Student: The target is the chemotaxis protein CheW from a Thermoprotei archaeon: MQVASLRGEGGEELQMVIFKLGDETFGVDVHQVREIIKMKEYTRIPNAPPYIRGVINLRGQITVIIDLQKIFNMRSGSVESSDSRIIIVDAKDANVGIMVDAVLGVTRIQRKNVEPPPLLSKSKNLEFIKGIAKHGENLVIIIDLEQLLSHIKNTEASTVEIGGEATSVENPGP

The starting minibinder is: SIEMTVEELEAMSTEELKRLLRELLEAMERRGKERYYDAAHIVVLLLRIRDDDDDELIRAFWRYRRKRRRR

The predicted pose of the binder on its target:
């Protein structure tokens, strides 16, 4: 008997980690998830943007912890519990941790069942949503994690340039 | 080899998942085939969702993953 392997995704399916933030259900591509850990105390960063909760040291690597509820401008109402987790996702040069209220599981979602984000909302953050899919009786908001992380990096770079705090960035040469 | 779906993996007990993970790690070491990696990855995620503590199998998977990324 040979060892079992996972059925490939093919072009027709997405394999997603499904999680809760407040009353909403979200999904990210399982291949972008490095690991899932229990909540850990994080070191707060003075003057960080509100969506940066802080950093943790994960086996010698500094991992920035972000709060998607702040990024999506959701109601603050989540309470940390024993179900809370940090989802560690791959960002090109570093790992980023996403605080979530619970991880519901890993599931397959048919690409044909993914619909565009609802109806031309004026929300600035719709560009980070790949689409909405049904899973059972729930709707799953599928995040474009690459776009989200890229936007955060670009916003931070603009903020830093406006603040003018890159101490060695300008060679002084009048 | 037998192909499994994510739903079939989710239906397995924690003990069954650990046995499968051991088999997958052995197969990846002996055969060097990438097709077992995705299954092992999902099994590790499921174990962590179930609040299973870091054990030697999960740490072995992370060591395997680090070696692959460092090439």
């Amino acid at each position: 008997m040979q060892v079992a392997s996972l059925r490939g995704e093919g072009g027709e399916e997405l394999q997603m980690v499904i999680f809760k933030l407040g009353d909403e259900t979200f999904g990210v591509d399982v291949h972008q998830v490095r690991e899932i850990i229990k909540m850990k105390e994080y070191t707060r960063i003075p003057n960080a943007p509100p969506y940066i909760r802080g950093v943790i040291n994960l086996r010698g690597q500094i991992t920035v912890i972000i709060d998607l509820q702040k990024i999506f401008n959701m109601r603050s109402g989540s309470v940390e519990s024993s179900d809370s987790r940090i989802i560690i996702v791959d960002a090109k040069d570093a790992n980023v941790g996403i605080m979530v209220d619970a991880v519901l599981g890993v599931t397959r979602i048919q690409r044909k069942n993914v619909e565009p984000p609802p109806l031309l909302s004026k929300s600035k953050n719709l560009e980070f949503i790949k689409g909405i899919a049904k899973h059972g009786e729930n709707l799953v908001i599928i995040i474009d994690l690459e776009q989200l992380l890229s936007h955060i990096k670009n916003t931070e770079a603009s903020t830093v340039e406006i603040g003018g705090e890159a101490t060695s960035v300008e060679n002084p040469g009048p | 080899s037998i192909e499994m779906t994510v739903e079939e993996l989710e239906a397995m007990s924690t003990e069954e998942l650990k046995r499968l993970l051991r088999e997958l790690l052995e197969a990846m070491e002996r055969r060097g085939k990438e097709r077992y990696y995705d299954a092992a990855h999902i099994v590790v995620l499921l174990l962590r969702i179930r609040d299973d503590d870091d054990d030697e199998l999960i740490r072995a998977f992370w060591r395997y993953r680090r070696k692959r990324r460092r090439r």

Tutor: All structures and binding effects here are computed predictions, not laboratory measurements.

Student: Binder R48, in helix 3, lies against target I36 and hydrogen-bonds to its backbone. What does R48Q do?

Tutor: It is predicted to boost binding and becomes the incumbent. Glutamine keeps both interactions and adds packing and a hydrogen bond with target E35. Its shorter amide side chain probably suits this strand.

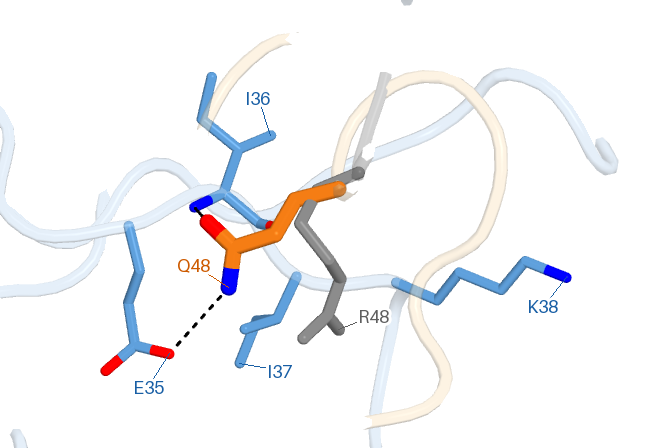
R48Q beside target E35 and I36, with the old side chain gray, the new one orange and target residues blue. Here and below, any dashes link polar atoms that lie close in one sampled model; a bond that most other predictions lack is treated as absent in the text.

Student: Binder E7, in helix 1, forms a salt bridge with target R108. What about E7Q?

Tutor: That is predicted to diminish binding. Glutamine finds no lasting contact despite its similar size, so the negative charge appears to matter.

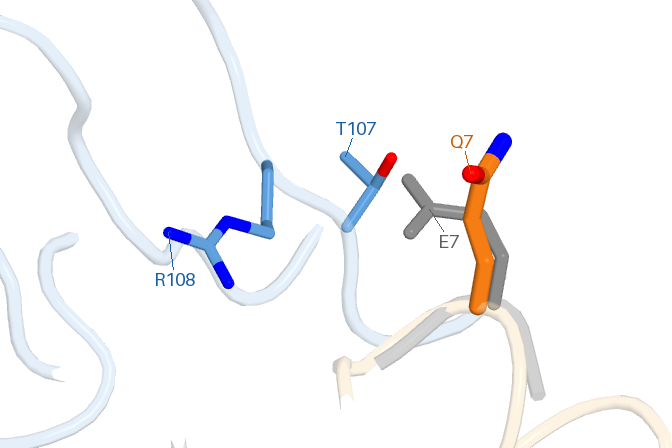
E7Q near target T107 and R108.

Student: Next is I2E/V6P/L24N/A27V. Binder I2 touches target Q2 and pairs backbones with target V3 and S5. Binder V6 meets target Q15, V106 and R108, while binder L24 and A27 sit by target V3.

Tutor: Together they are predicted to boost binding, and all carry forward. Binder E2 preserves the pairing, P6 trades target Q15 for L6, and V27 stays against target V3. Binder N24 adds a hydrogen bond to target A4's backbone, which leucine's side chain cannot make. That may help, though no mutation is isolated.

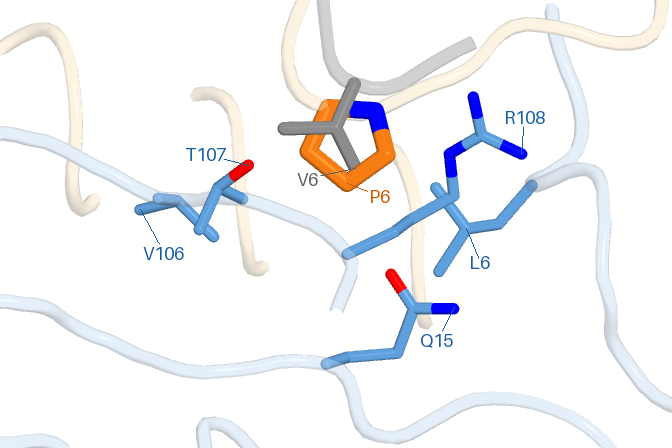
V6P among target L6, Q15, V106 and R108.

Student: And M4F/A39L/W62F? Binder M4 rests on target A4, binder A39 on target S5, and binder W62 on target E35 and R59.

Tutor: Predicted binding is essentially unchanged, so the incumbent stays. Both phenylalanines keep the old contacts. Binder L39 gains target A4 and L6, but binder L20 loses target V3 and A4, perhaps cancelling the gain.

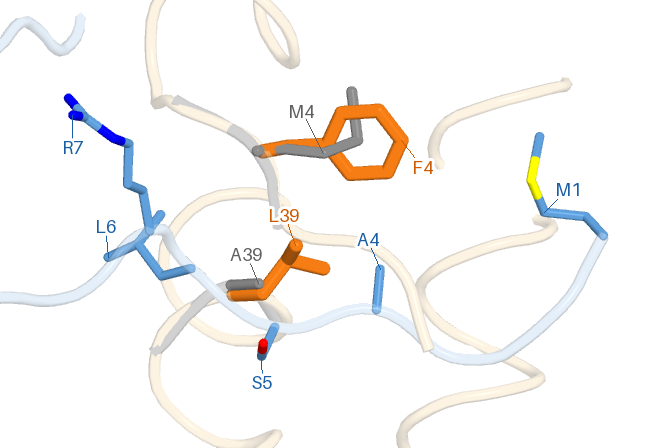
M4F and A39L around target A4, S5 and L6.

Student: In E3V/T5V/R50E, binder E3 grazes target S5 and R7, binder T5 lies against target R7 and R108, and binder R50 brushes target R85. What happens?

Tutor: The variant is predicted to diminish binding sharply, and no reliable complex emerges. These modest contacts don't explain so large a loss.

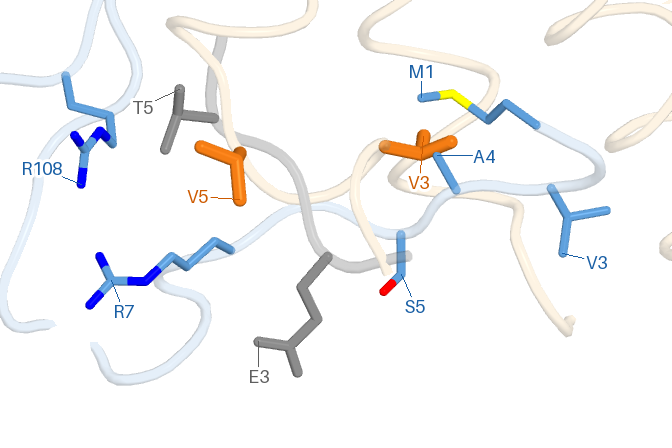
T5V and E3V laid onto the incumbent's pose, near target S5, R7 and R108.

Student: What of E10Q/R35T/W62E? Binder E10 skims target L104 through V106, binder R35 skims target S5, and binder W62 covers target E35 and R59.

Tutor: Little change in binding is predicted, and none is kept. Binder Q10 hydrogen-bonds to the backbone of target L104 and V106, while binder T35 stays peripheral. Binder E62 forms a salt bridge with target R34 but nears target E35, so attraction and repulsion may balance.

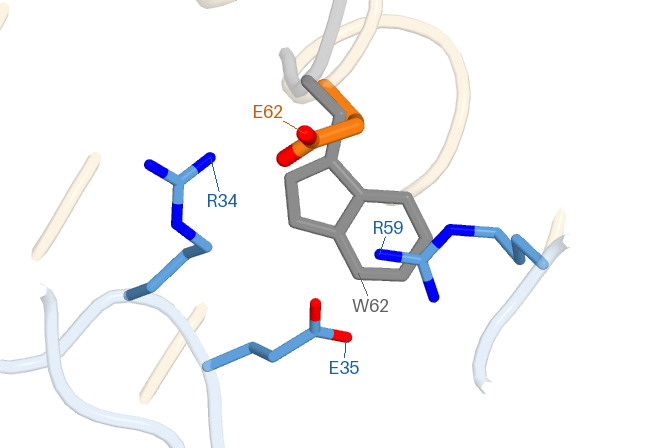
W62E beside target R34, E35 and R59.

Student: Binder E23, in helix 2, only just reaches target Q2 and V3. Does E23A matter?

Tutor: It is predicted to leave binding about level, and the incumbent stands. Alanine also just brushes the target's N-terminus, suggesting glutamate contributes little.

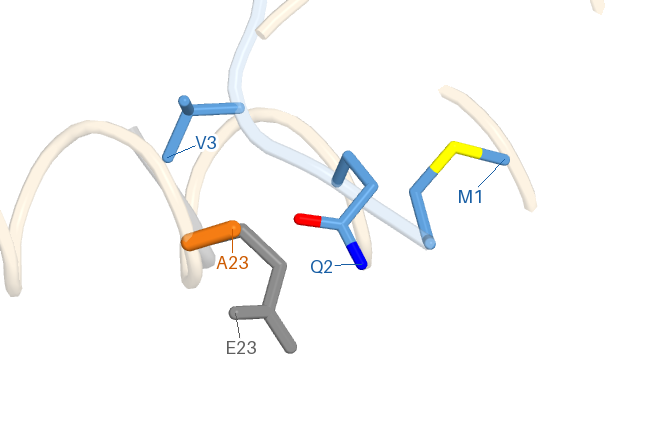
E23A near target M1, Q2 and V3.

Student: Consider P6Y/E10M/I49T/D52E. Binder P6 contacts target L6, V106 and R108, and binder E10 is marginal. Binder I49 nestles against target I36 and V103, while binder D52 has no lasting partner.

Tutor: This set is predicted to diminish binding. Binder Y6 adds target Q15 and T107, binder M10 settles on target G105 and V106, and binder E52 stays free. However, binder T49 loses target I36, and binder E7 loses its hydrogen bond to target T107. Those losses may outweigh the additions.

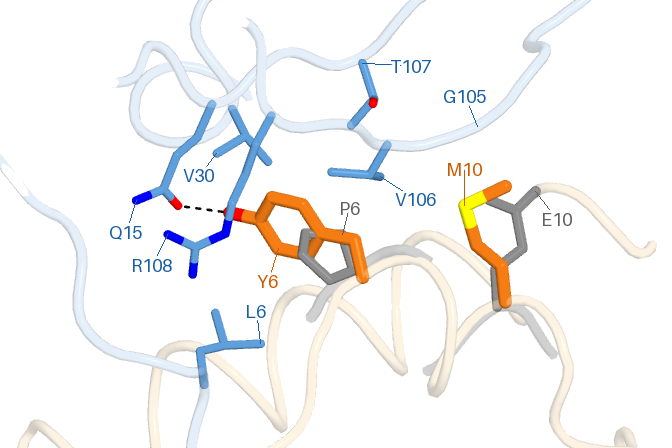
P6Y and E10M by target Q15, G105, V106 and T107.

Student: In the incumbent, binder E7 hydrogen-bonds to target T107 and the R108 backbone, besides its salt bridge. How does E7Y fare?

Tutor: The prediction is that it diminishes binding. Tyrosine, like glutamine, holds no stable contact, again suggesting that target R108 needs an acidic partner.

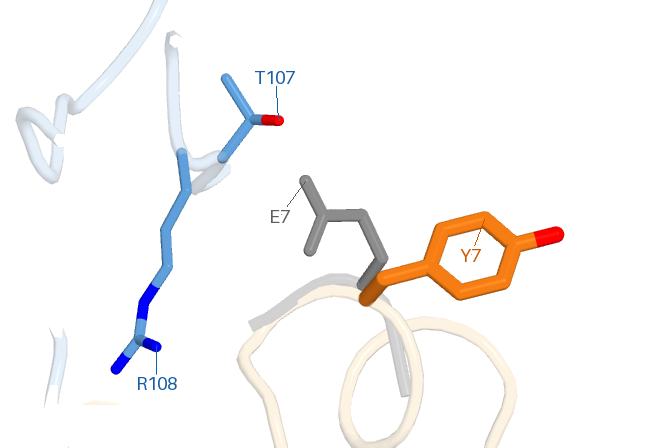
E7Y near target T107 and R108.

Student: Then P6A/L20Y/L45F/D51S? Binder P6 sits on target L6, V106 and R108, and binder L20 on target M1, V3 and A4. Binder L45 meets target V33, E35 and I36, and binder D51 grazes target K38.

Tutor: They are predicted to diminish binding greatly. Binder A6 retains only target V106, binder Y20 swaps target M1 for Q2, and binder S51 hydrogen-bonds to target R85. Binder F45 spreads to target V30 and R34, while neighbouring binder H41, I42 and Q48 each lose a contact. The ring may crowd helix 3, though the blame could be shared.

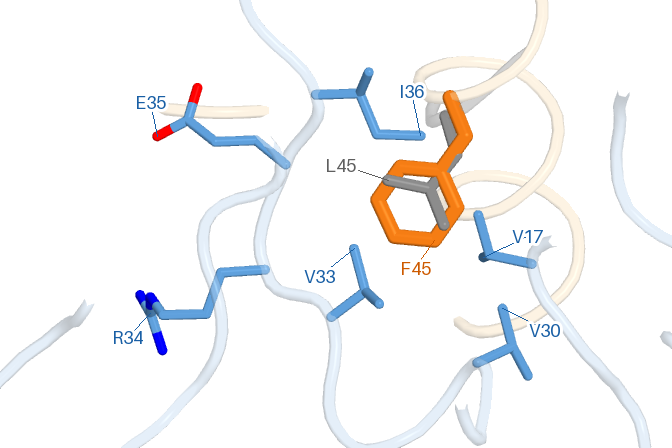
L45F against target V30 and V33 through I36.

Student: What about N24V/R35N/Q48L/R65D? Binder N24, Q48 and R65 hydrogen-bond to the backbones of target A4, I36 and R34, respectively, and binder R35 hardly reaches target S5.

Tutor: These are predicted to diminish binding severely, leaving no trustworthy pose. Valine and leucine side chains cannot hydrogen-bond, and aspartate cannot donate as arginine does. Losing those anchors together is a plausible cause.

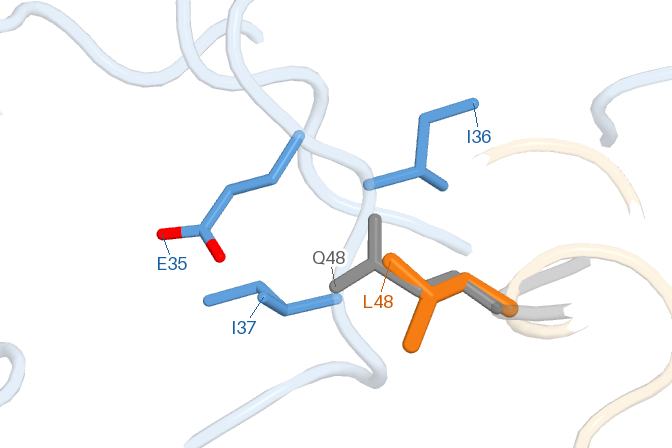
Q48L near target E35, I36 and I37.

Student: And E3F/T5S/L45K? Binder E3 skirts target S5 and R7, binder T5 leans on target R7 and R108, and binder L45 covers target V33, E35 and I36.

Tutor: Here too, the variant is predicted to diminish binding steeply. Binder F3 lies on target S5 and R7, but binder S5 makes only glancing contact, and binder P6 loses target V106 and R108. Binder K45 hydrogen-bonds to the backbone of target V30 and V33, abandoning target E35 and I36. A charge probably suits this partly hydrophobic patch poorly, though it isn't tested alone.

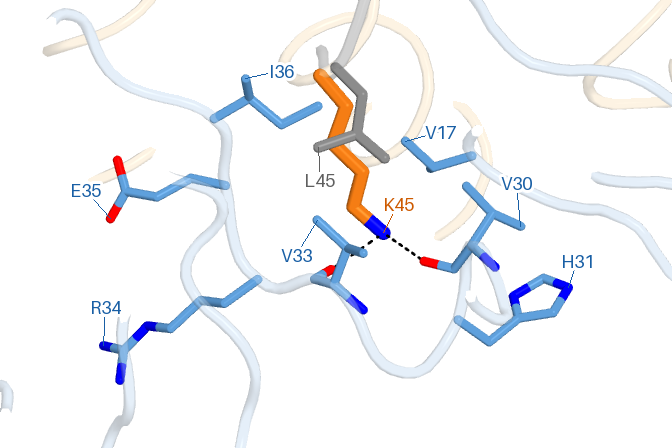
L45K among target V30, V33, E35 and I36.

Student: Now N24Q/Y36E/L46K. Binder N24 bonds to target A4's backbone, binder Y36 lies along target V3, A4 and S5, and binder L46 brushes target V106.

Tutor: The trio is predicted to diminish binding drastically, with no dependable placement on the target. Replacing two largely nonpolar side chains with charges may remove cover from the target's N-terminal strand or disturb the binder's fold. Glutamine's extra length could contribute too.

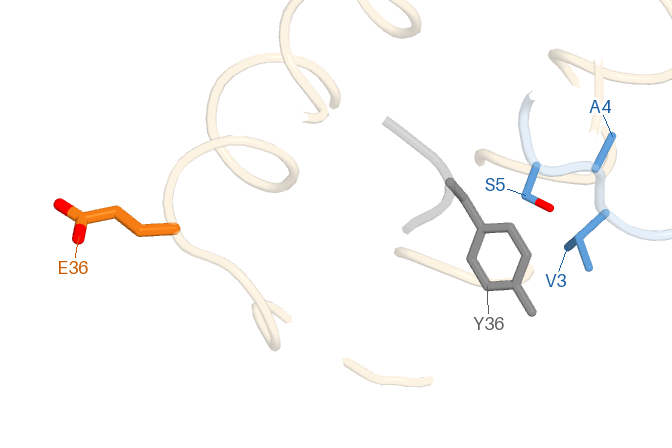
Y36E laid onto the incumbent's pose, beside target V3, A4 and S5.

Student: How about E23A/D51G/W62L? Binder E23 grazes target Q2 and V3, binder D51 grazes target K38, and binder W62 rests on target E35 and R59.

Tutor: This combination is predicted to boost binding and becomes the incumbent. Binder A23 now meets target M1, binder G51's backbone hydrogen-bonds to target K38, and binder L62 keeps only target E35. Binder Q48 also gains a backbone hydrogen bond with target R85. Glycine's flexibility may let the loop settle closer. E23A alone was neutral, but the other mutations' shares are unresolved.

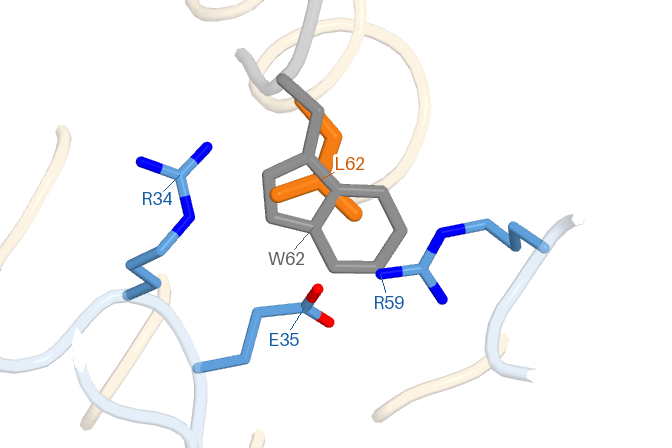
W62L near target R34, E35 and R59.

Student: Binder R65, in helix 4, forms a salt bridge with target E35 and bonds to target R34's backbone, close to that residue's positive charge. What does R65Q do?

Tutor: Binding is predicted to hold steady, so arginine stays. Glutamine preserves the backbone bond and packing with target R34. Losing the salt bridge may be offset by relieving repulsion.

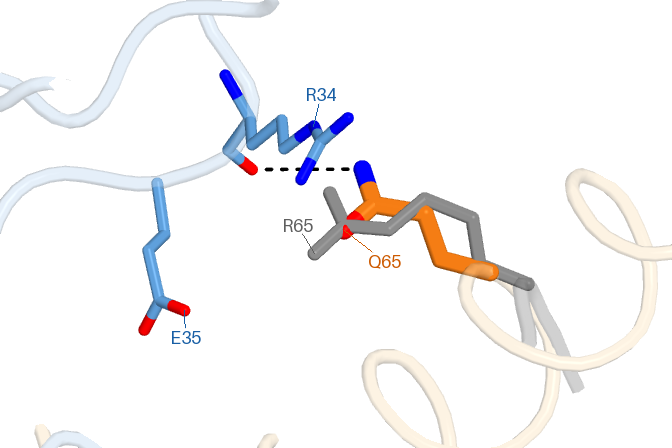
R65Q beside target R34 and E35.

Student: And D38E/I42T/R65Q? Binder D38 touches target L6, binder I42 touches target L6 and V106, and binder R65 engages target R34 and E35.

Tutor: No appreciable change in binding is predicted, and the incumbent remains. Binder E38 adds a hydrogen bond to target H31, binder T42 loses target L6, and binder Q65 behaves as before. Gain and loss may cancel.

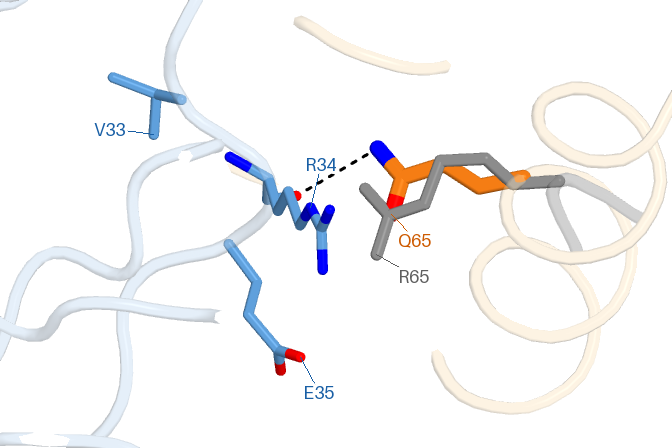
R65Q near target V33, R34 and E35.

Student: Which design is best overall?

Tutor: The one carrying I2E/V6P/E23A/L24N/A27V/R48Q/D51G/W62L, which is predicted to boost binding greatly over the start, with a confidently modelled interface: SEEMTPEELEAMSTEELKRLLRANLEVMERRGKERYYDAAHIVVLLLQIRGDDDDELIRAFLRYRRKRRRR

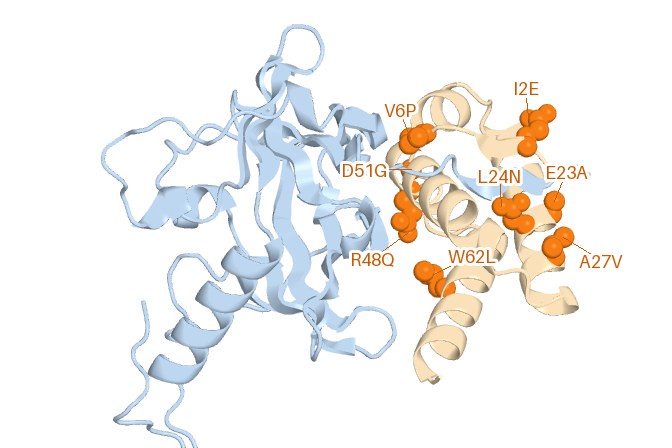
The final complex, with the target pale blue, the binder pale orange and side chains differing from the start as orange spheres.

Student: So what does this target want?

Tutor: The predictions favor pairing the backbones of binder positions 2 and 4 with the target's N-terminal strand. Binder L20, V27 and Y36 supply nonpolar cover there, and binder N24 a backbone-directed hydrogen bond. Near target R108, they favor a compact proline at binder position 6 and glutamate at 7.

Along target V33 through K38, they favor aliphatic binder L45 and I49, glutamine at 48, glycine at 51, and a hydrogen-bond donor, arginine or glutamine, at 65. Binder positions 23 and 62 appear tolerant.

The clearest thing to avoid is removing binder E7's charge. Less certainly, since these mutations came in groups, avoid a ring or charge at binder position 45, charges at 36 and 46, and stripping the hydrogen-bond donors from 24, 48 and 65.